The target is the Resuscitation-promoting factor core lysozyme-like domain-containing protein from Actinomycetota.

Target sequence: MPPGWQPLGGTFACIRQMESSDNYSEPGGGAYQFLDSTWHSLGQPGTASDAPPWVQDAMAVELQQRSGWSQWTTAPLCGR

Starting nanobody, numbered sequentially along the chain: EVQLVESGGGLVQAGGSLRLSCAASGFTVSGKLTTWYRQAPGKEREWVAAIARFGNIKYADSVKGRFTISRDNSKNTVYLQMNSLKPEDTAVYYCNVNARSSTEPETQYWGQGTQVTVSS

All structures and outcomes here are computed rather than measured, so every statement about binding is a prediction.

## Step 1: N98V

Asn98, in the binder's CDR3, only grazes the target's Thr73. With valine in its place the design ranks better, and it becomes the working design. Val98 touches Thr73 just as lightly, so the contacts do not explain the gain. A β-branched, nonpolar side chain may simply suit the base of the loop better than an amide.

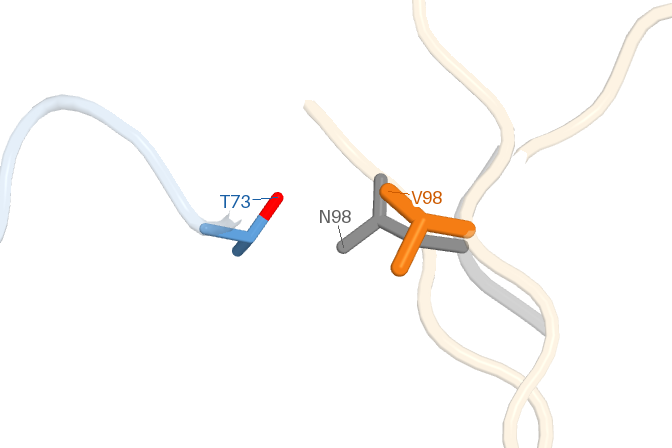
N98V beside the target's Thr73, with the old side chain in gray, the new one in orange and target residues in blue, as in all the close-ups. Only one of the repeated predictions is pictured each time, with dashes for its possible hydrogen bonds; some don't hold up in repeat predictions, and the text doesn't count them.

## Step 2: F54Q/K58S

Both mutations lie in CDR2, where Phe54 rests on the target's Ser20 and Glu26, and Lys58 lies against Cys14, Met18 and Leu77. The predicted effect is strongly negative. The binder can no longer be placed on the target with confidence. Losing both an aromatic ring and lysine's long aliphatic stem probably removes too much packing surface, though the two losses cannot be separated.

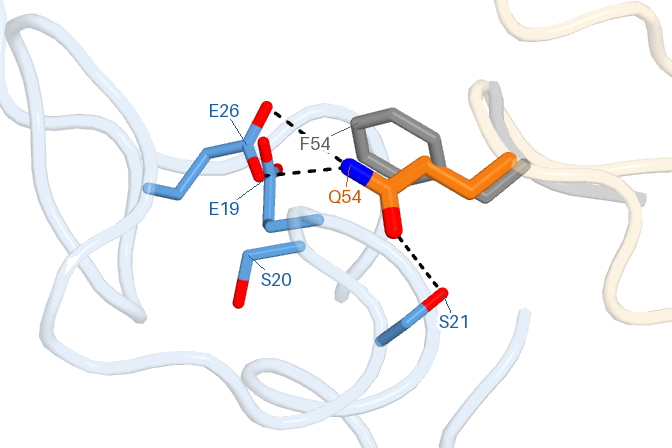
F54Q with the target's Glu19, Ser20, Ser21 and Glu26.

## Step 3: R53L/F54L

In the working design, Arg53 of CDR2 forms a salt bridge with the target's Glu26 and a hydrogen bond to Gln33, while Phe54 contacts Ser20 and Glu26. The double mutant ranks worse. Leu53 only brushes Met18, Glu19 and Gln33, Leu54 keeps the Ser20 contact, and the binder's Asn56 gains a hydrogen bond to Gln17. Leucine cannot replace arginine's polar bonds, a plausible cost although two residues change together.

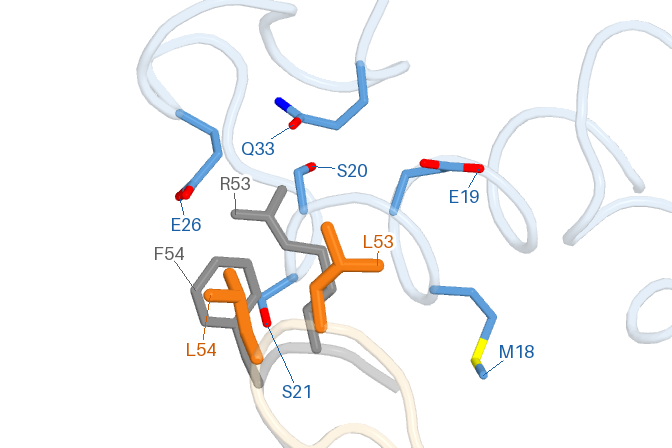
R53L/F54L among the target's Met18, Glu19, Ser20, Ser21, Glu26 and Gln33.

## Step 4: E104F

Glu104, in CDR3, makes only glancing contact with the target's Leu35. Phenylalanine here ranks far worse. The binder shifts, and Phe104 lies against Ser70, Gln71 and Thr73, with backbone hydrogen bonds to Thr38 and Gln71. The binder's Arg100 and Thr103 also find new contacts around Phe34 and Leu35. However, Arg100 loses a salt bridge to Glu19, and Ser102 lets go of Gly28 and Asp36. In this setting, the new arrangement apparently fails to repay what it displaces.

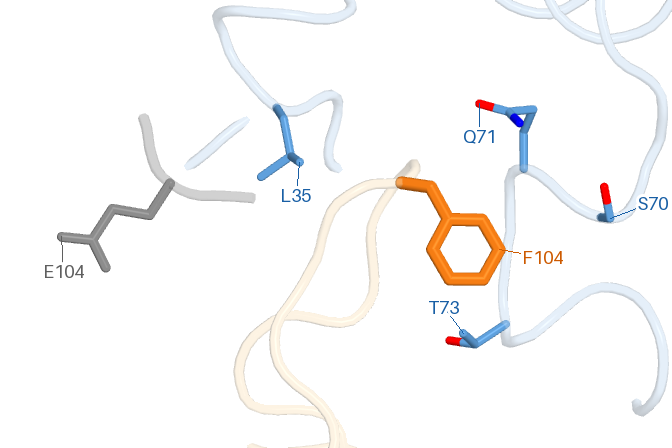
E104F near the target's Leu35, Ser70, Gln71 and Thr73, with the old binder superimposed on the new pose.

## Step 5: A52F

The methyl group of Ala52, in CDR2, sits against the target's Met18. Replacing it with phenylalanine has a large negative predicted effect. No reliable pose emerges. Aromatic rings often pair well with methionine, but where a methyl group already reaches the target there is probably no room for one.

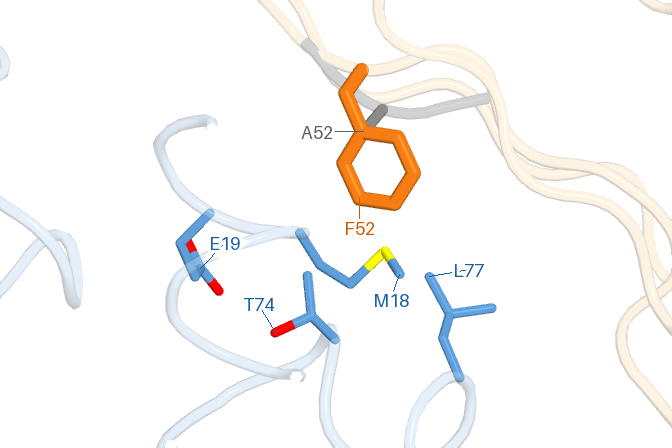
A52F with the target's Met18, Glu19, Thr74 and Leu77.

## Step 6: S102P

Ser102 of CDR3 rests on the target's Gly28 and shares a main-chain hydrogen bond with Asp36. The proline variant ranks worse. Both contacts disappear, leaving Pro102 a faint touch on Phe34. Proline has no amide hydrogen and restricts the backbone, either of which could keep the loop from lying along this stretch of the target.

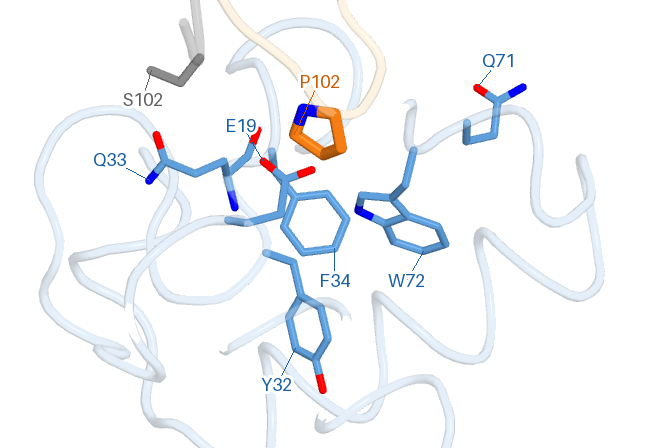
S102P near the target's Glu19, Gln33, Phe34, Gln71 and Trp72, with the old binder superimposed on the new pose.

## Step 7: L33G

Leu33, in CDR1, makes a hydrophobic contact with the target's Leu77. Cut back to glycine, the design ranks far worse and has no dependable pose. The mutation removes the whole side chain and loosens the backbone, so it likely leaves a gap beside the target's nonpolar patch.

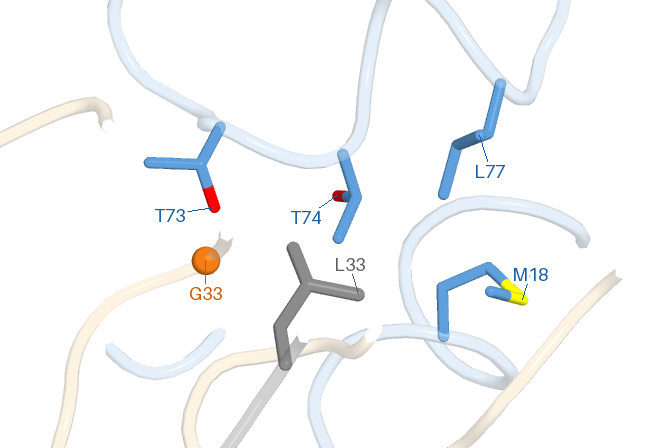
L33G with the target's Met18, Thr73, Thr74 and Leu77.

## Step 8: S102K

Lysine now replaces Ser102, the CDR3 residue that contacts the target's Gly28 and bonds to the main chain of Asp36. The predicted effect is negative, and large. Yet Lys102 keeps both interactions and adds packing against Asp36, with no salt bridge. The contacts do not account for the drop. Together with the proline result, it suggests that a small, unconstrained residue fits best here.

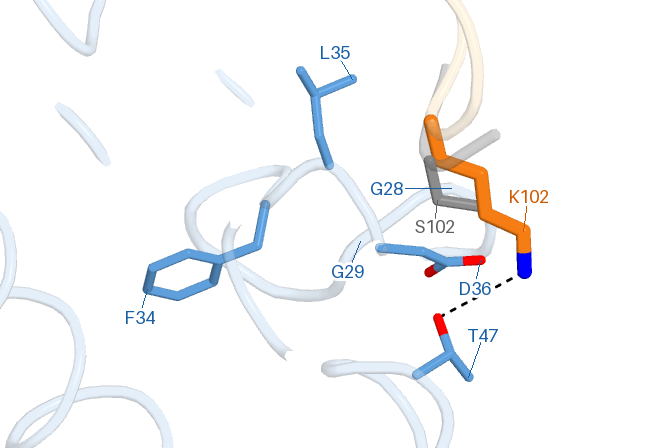
S102K among the target's Gly28, Gly29, Phe34, Leu35, Asp36 and Thr47.

## Step 9: R100N/Q108L

Of these two CDR3 residues, Arg100 forms a salt bridge with the target's Glu19, and Gln108 just reaches Thr73. The pair of mutations ranks far worse. The modelled complex becomes too uncertain to assign contacts. Asparagine has neither the reach nor the charge of arginine, which makes position 100 the likelier cause, but Q108L is not tested alone.

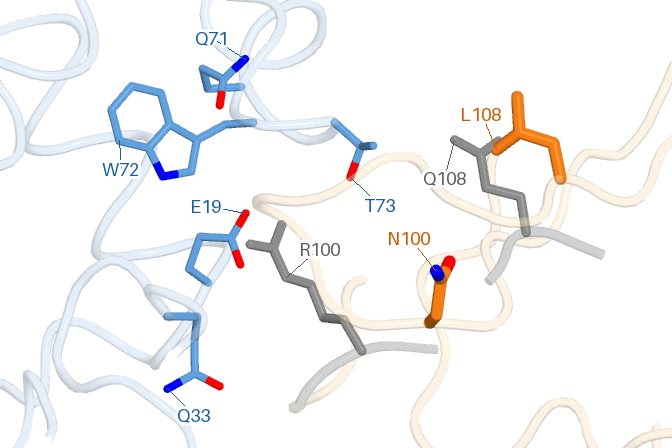
R100N/Q108L with the target's Glu19, Gln33, Gln71, Trp72 and Thr73.

## Step 10: F54I/R100L

Aliphatic side chains replace Phe54, which lies on the target's Ser20 and Glu26, and Arg100, the partner of Glu19. Their combined predicted effect is strongly negative. Ile54 contacts Ser20 and Ser21, but Leu100 finds no lasting partner. The pose moves, bringing the binder's Leu33 and Val98 onto Thr73 while Lys58 leaves Cys14 and Ser102 leaves Gly28 and Asp36. Suspicion again falls on the missing arginine, although it is not isolated.

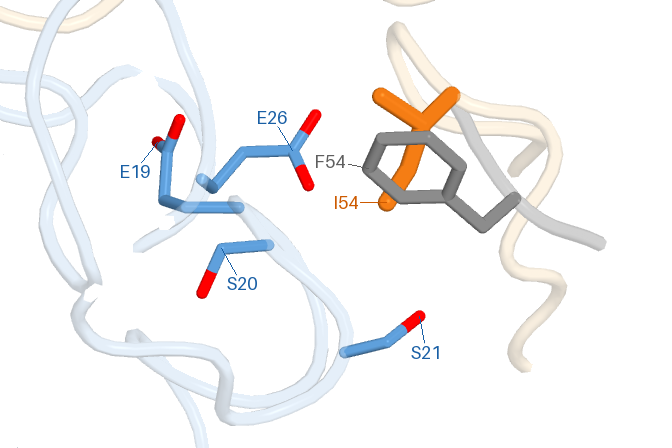
F54I with the target's Glu19, Ser20, Ser21 and Glu26.

## Step 11: R53K/F54T

This step alters Arg53, bonded to the target's Glu26 and Gln33, along with Phe54, which covers Ser20 and Glu26. The design ranks about the same, and the working design stays as it is. Lys53 keeps the hydrogen bond to Gln33 but not the salt bridge. Thr54 holds on to Ser20 and adds a hydrogen bond to Ser21, while the binder's Lys58 slips off Cys14. Gains and losses may cancel, and this polar part of the target evidently does not require an aromatic ring.

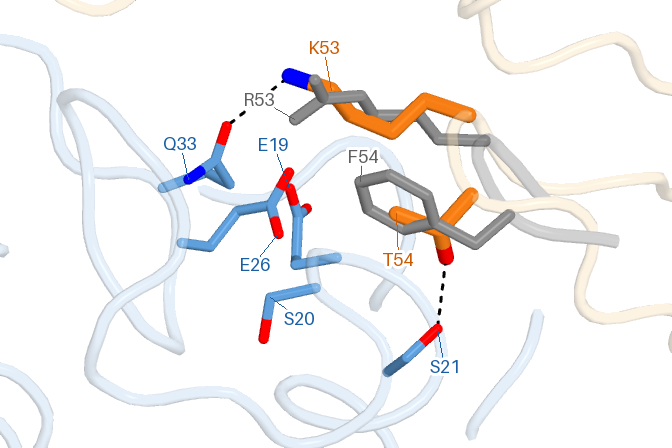
R53K/F54T with the target's Glu19, Ser20, Ser21, Glu26 and Gln33.

## Step 12: F54G/E106D

Phe54 contacts the target's Ser20 and Glu26, and Glu106 in CDR3 hydrogen-bonds to Thr73. With both shortened, the design ranks far worse. Asp106 keeps the bond and also packs against Thr73, whereas Gly54 scarcely reaches Ser21. The binder's Arg53 turns from Gln33 toward Met18 and Glu19, Lys58 loses Cys14, and Ser102 loses Gly28. Position 54 may need some side chain to hold CDR2 in place, though a cost from Asp106 cannot be excluded.

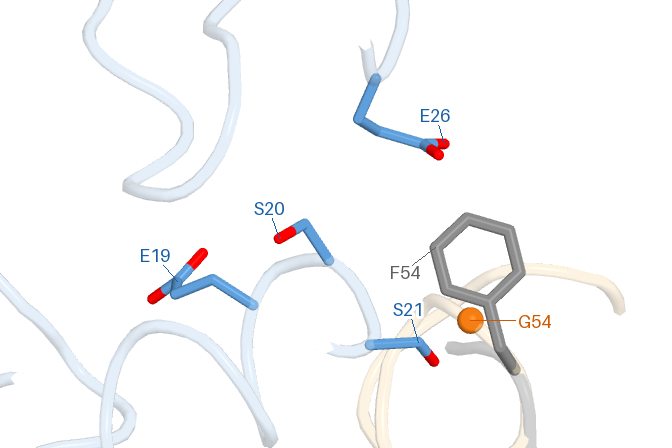
F54G with the target's Glu19, Ser20, Ser21 and Glu26.

## Step 13: V98P

Val98, introduced in step 1, lightly touches the target's Thr73. For proline, the predicted effect is strongly negative. Pro98 makes the same slight contact, but the pose changes. Arg100 loses its salt bridge to Glu19, Ser102 trades Gly28 and Asp36 for Glu19 and Trp72, and the binder's Ser101 bonds to the backbone of Gln33. As with valine, position 98 seems to act through the shape of CDR3 more than through its own contact.

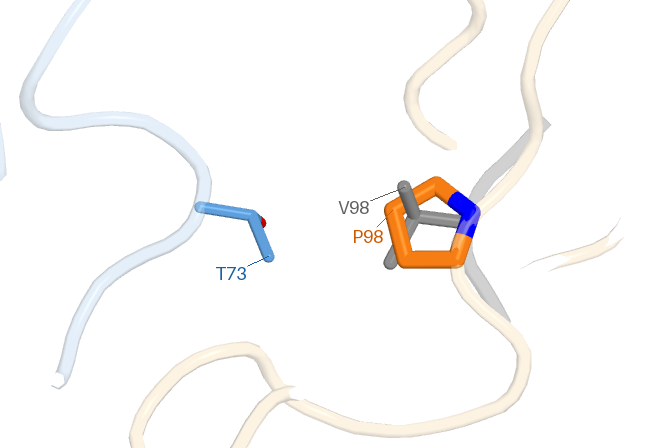
V98P beside the target's Thr73.

## Step 14: F54L/E104F

Two mutations seen earlier are combined, replacing Phe54 on the target's Ser20 and Glu26 and Glu104 at the edge of Leu35. Together they rank better, and both enter the working design. Leu54 rests on Ser20, and Phe104 only skims Gln71. In a shifted pose, the binder's Arg53 packs against Glu26 and bonds to the backbone of Glu19, and Leu33 gains Thr73. Arg100 gives up its salt bridge to Glu19, and Ser102 releases Gly28 and Asp36.

Those same losses accompanied the poor result of E104F alone, so they are not decisive in themselves. The smaller Leu54 may let CDR2 settle into a pose that accommodates Phe104, but F54L is never tested alone.

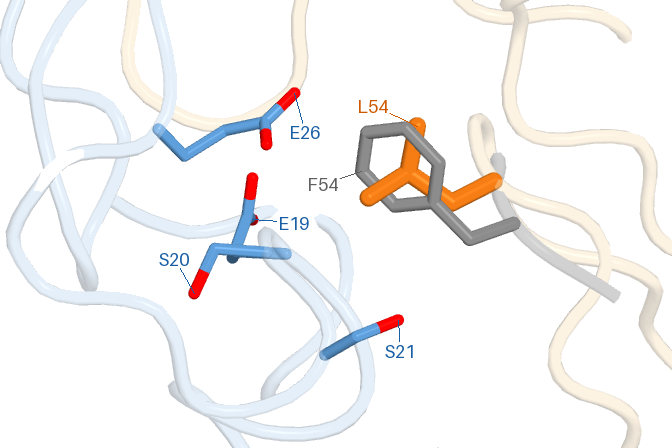
F54L with the target's Glu19, Ser20, Ser21 and Glu26.

## Step 15: S101T/T103S

In CDR3, Ser101 has no persistent contact with the target, and Thr103 grazes Leu35 and Gln71. The predicted effect of swapping them is positive, and both mutations are carried forward. Thr101 brushes Leu35, and Ser103 brushes Leu35 and Ser37. Between them, Ser102 gains a backbone hydrogen bond to the target's Ser37, while the binder's Asn56 loses one to Gln17. Moving a methyl group along the loop may adjust how it lies, though neither mutation can be credited separately.

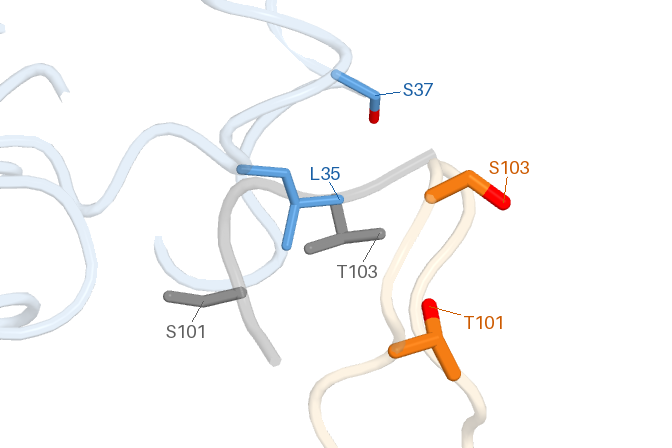
S101T/T103S near the target's Leu35 and Ser37, with the old binder superimposed on the new pose.

## Step 16: E106P

Glu106 of CDR3 hydrogen-bonds to the target's Thr73. The design ranks better with proline, which joins the working design. Pro106 gives up the bond and hardly touches Thr73, so direct contacts do not explain the gain. Proline may steady a useful loop conformation at this position, in contrast to positions 98 and 102.

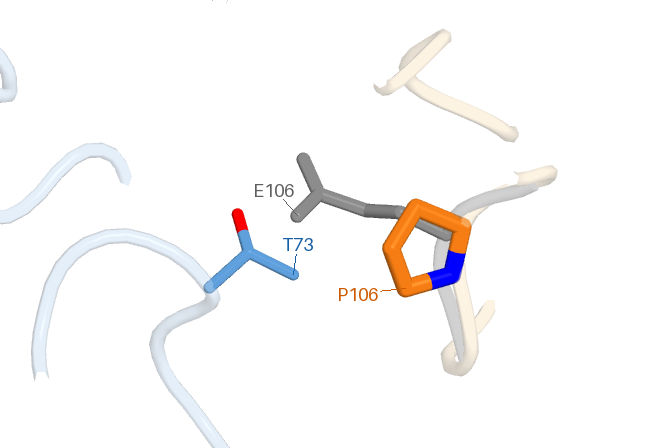
E106P beside the target's Thr73.

## Step 17: L33Y

In the current pose, Leu33 of CDR1 lies against the target's Thr73 and Thr74. Tyrosine has a large negative predicted effect. The binder no longer docks in a convincing way, probably because the longer, rigid ring crowds the site. Since glycine also fares poorly, the space appears to call for a medium-sized aliphatic side chain.

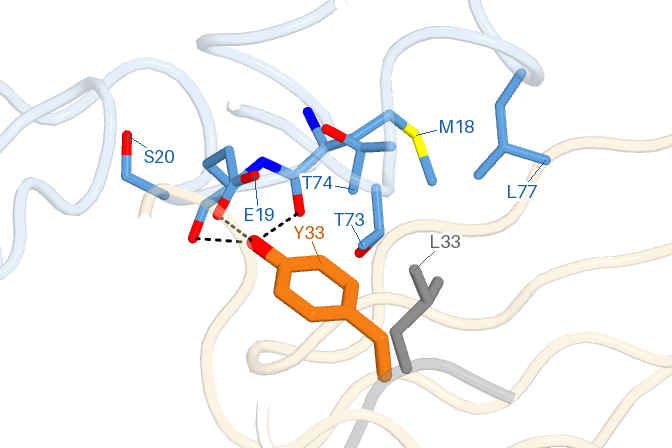
L33Y among the target's Met18, Glu19, Ser20, Thr73, Thr74 and Leu77.

## Step 18: R100V

Arg100 now hydrogen-bonds to the target's backbone at Gly28, Gln33 and Phe34, and lies along Leu35. With valine, the design ranks far worse. Val100 makes no stable contact, and the binder's Phe104 comes away from Ser70. This mutation isolates the arginine and supports the reading of steps 9 and 10. Its long side chain and several hydrogen-bond donors can likely reach target oxygens that shorter residues cannot.

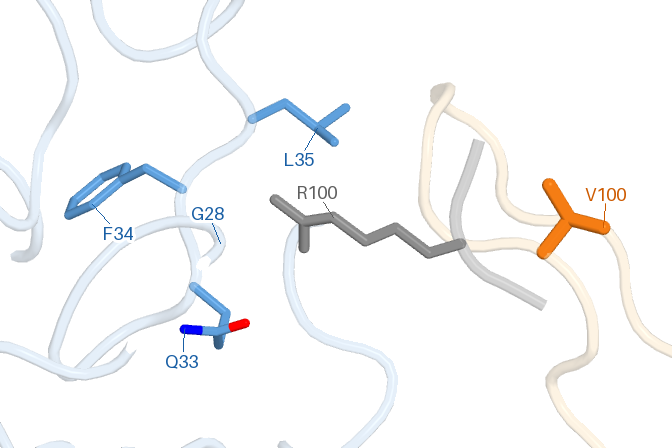
R100V with the target's Gly28, Gln33, Phe34 and Leu35.

## Step 19: A50V/A52G

Two CDR2 alanines change, Ala50 against the target's Leu77 and Ala52 against Met18. The predicted effect is strongly negative. No trustworthy pose is found. Valine may crowd Leu77, glycine may leave a gap at Met18, or both. Alongside A52F, this points to a close fit with little tolerance for changes in size.

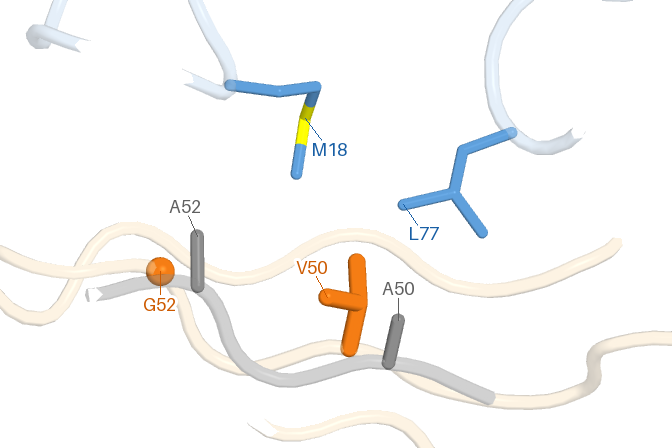
A50V/A52G with the target's Met18 and Leu77.

## What the target asks of a binder

The best design overall is the working design from step 16, carrying F54L/N98V/S101T/T103S/E104F/E106P. It ranks far better than the starting nanobody, and its interface is predicted with confidence.

Final sequence: EVQLVESGGGLVQAGGSLRLSCAASGFTVSGKLTTWYRQAPGKEREWVAAIARLGNIKYADSVKGRFTISRDNSKNTVYLQMNSLKPEDTAVYYCNVVARTSSFPPTQYWGQGTQVTVSS

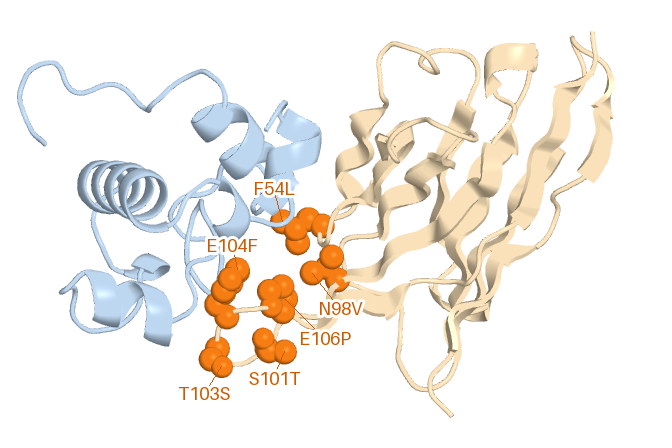
The final complex, with the target in pale blue, the binder in pale orange and the side chains that differ from the start as orange spheres.

The predictions favor a closely fitted cover for the target's Met18 and Leu77. The binder's Ala50 and Ala52 supply small methyl groups, flanked by Trp47 and the long stem of Lys58, which also bond to the target's backbone at Pro76 and Leu77 respectively. Nearby, a medium-sized aliphatic residue, Leu33, suits Thr73 and Thr74.

On the target's polar loops, the predictions favor long hydrogen-bond donors. The clearest case is the binder's Arg100, reaching the backbone of Gly28, Gln33 and Phe34. Arg53 pairs with Glu26 and the backbone of Glu19, although lysine is tolerated in combination with Thr54. A moderate side chain at position 54 suffices to cover Ser20, while Asn56 bonds to Gln17 and Ser21.

In CDR3, loop shape appears to matter as much as contact. The favored residues are Val98 against the target's Thr73, a small Ser102 between Thr101 and Ser103, and Pro106. Phe104 ends up against Ser70 and Gln71, but is favored only in the company of Leu54.

The predictions argue against aromatic bulk or glycine at binder positions 33 and 52, proline at 98 or 102, lysine at 102, and shorter, uncharged replacements for Arg100. They also caution against judging a mutation by its added contacts, since several of the poorest variants gain some.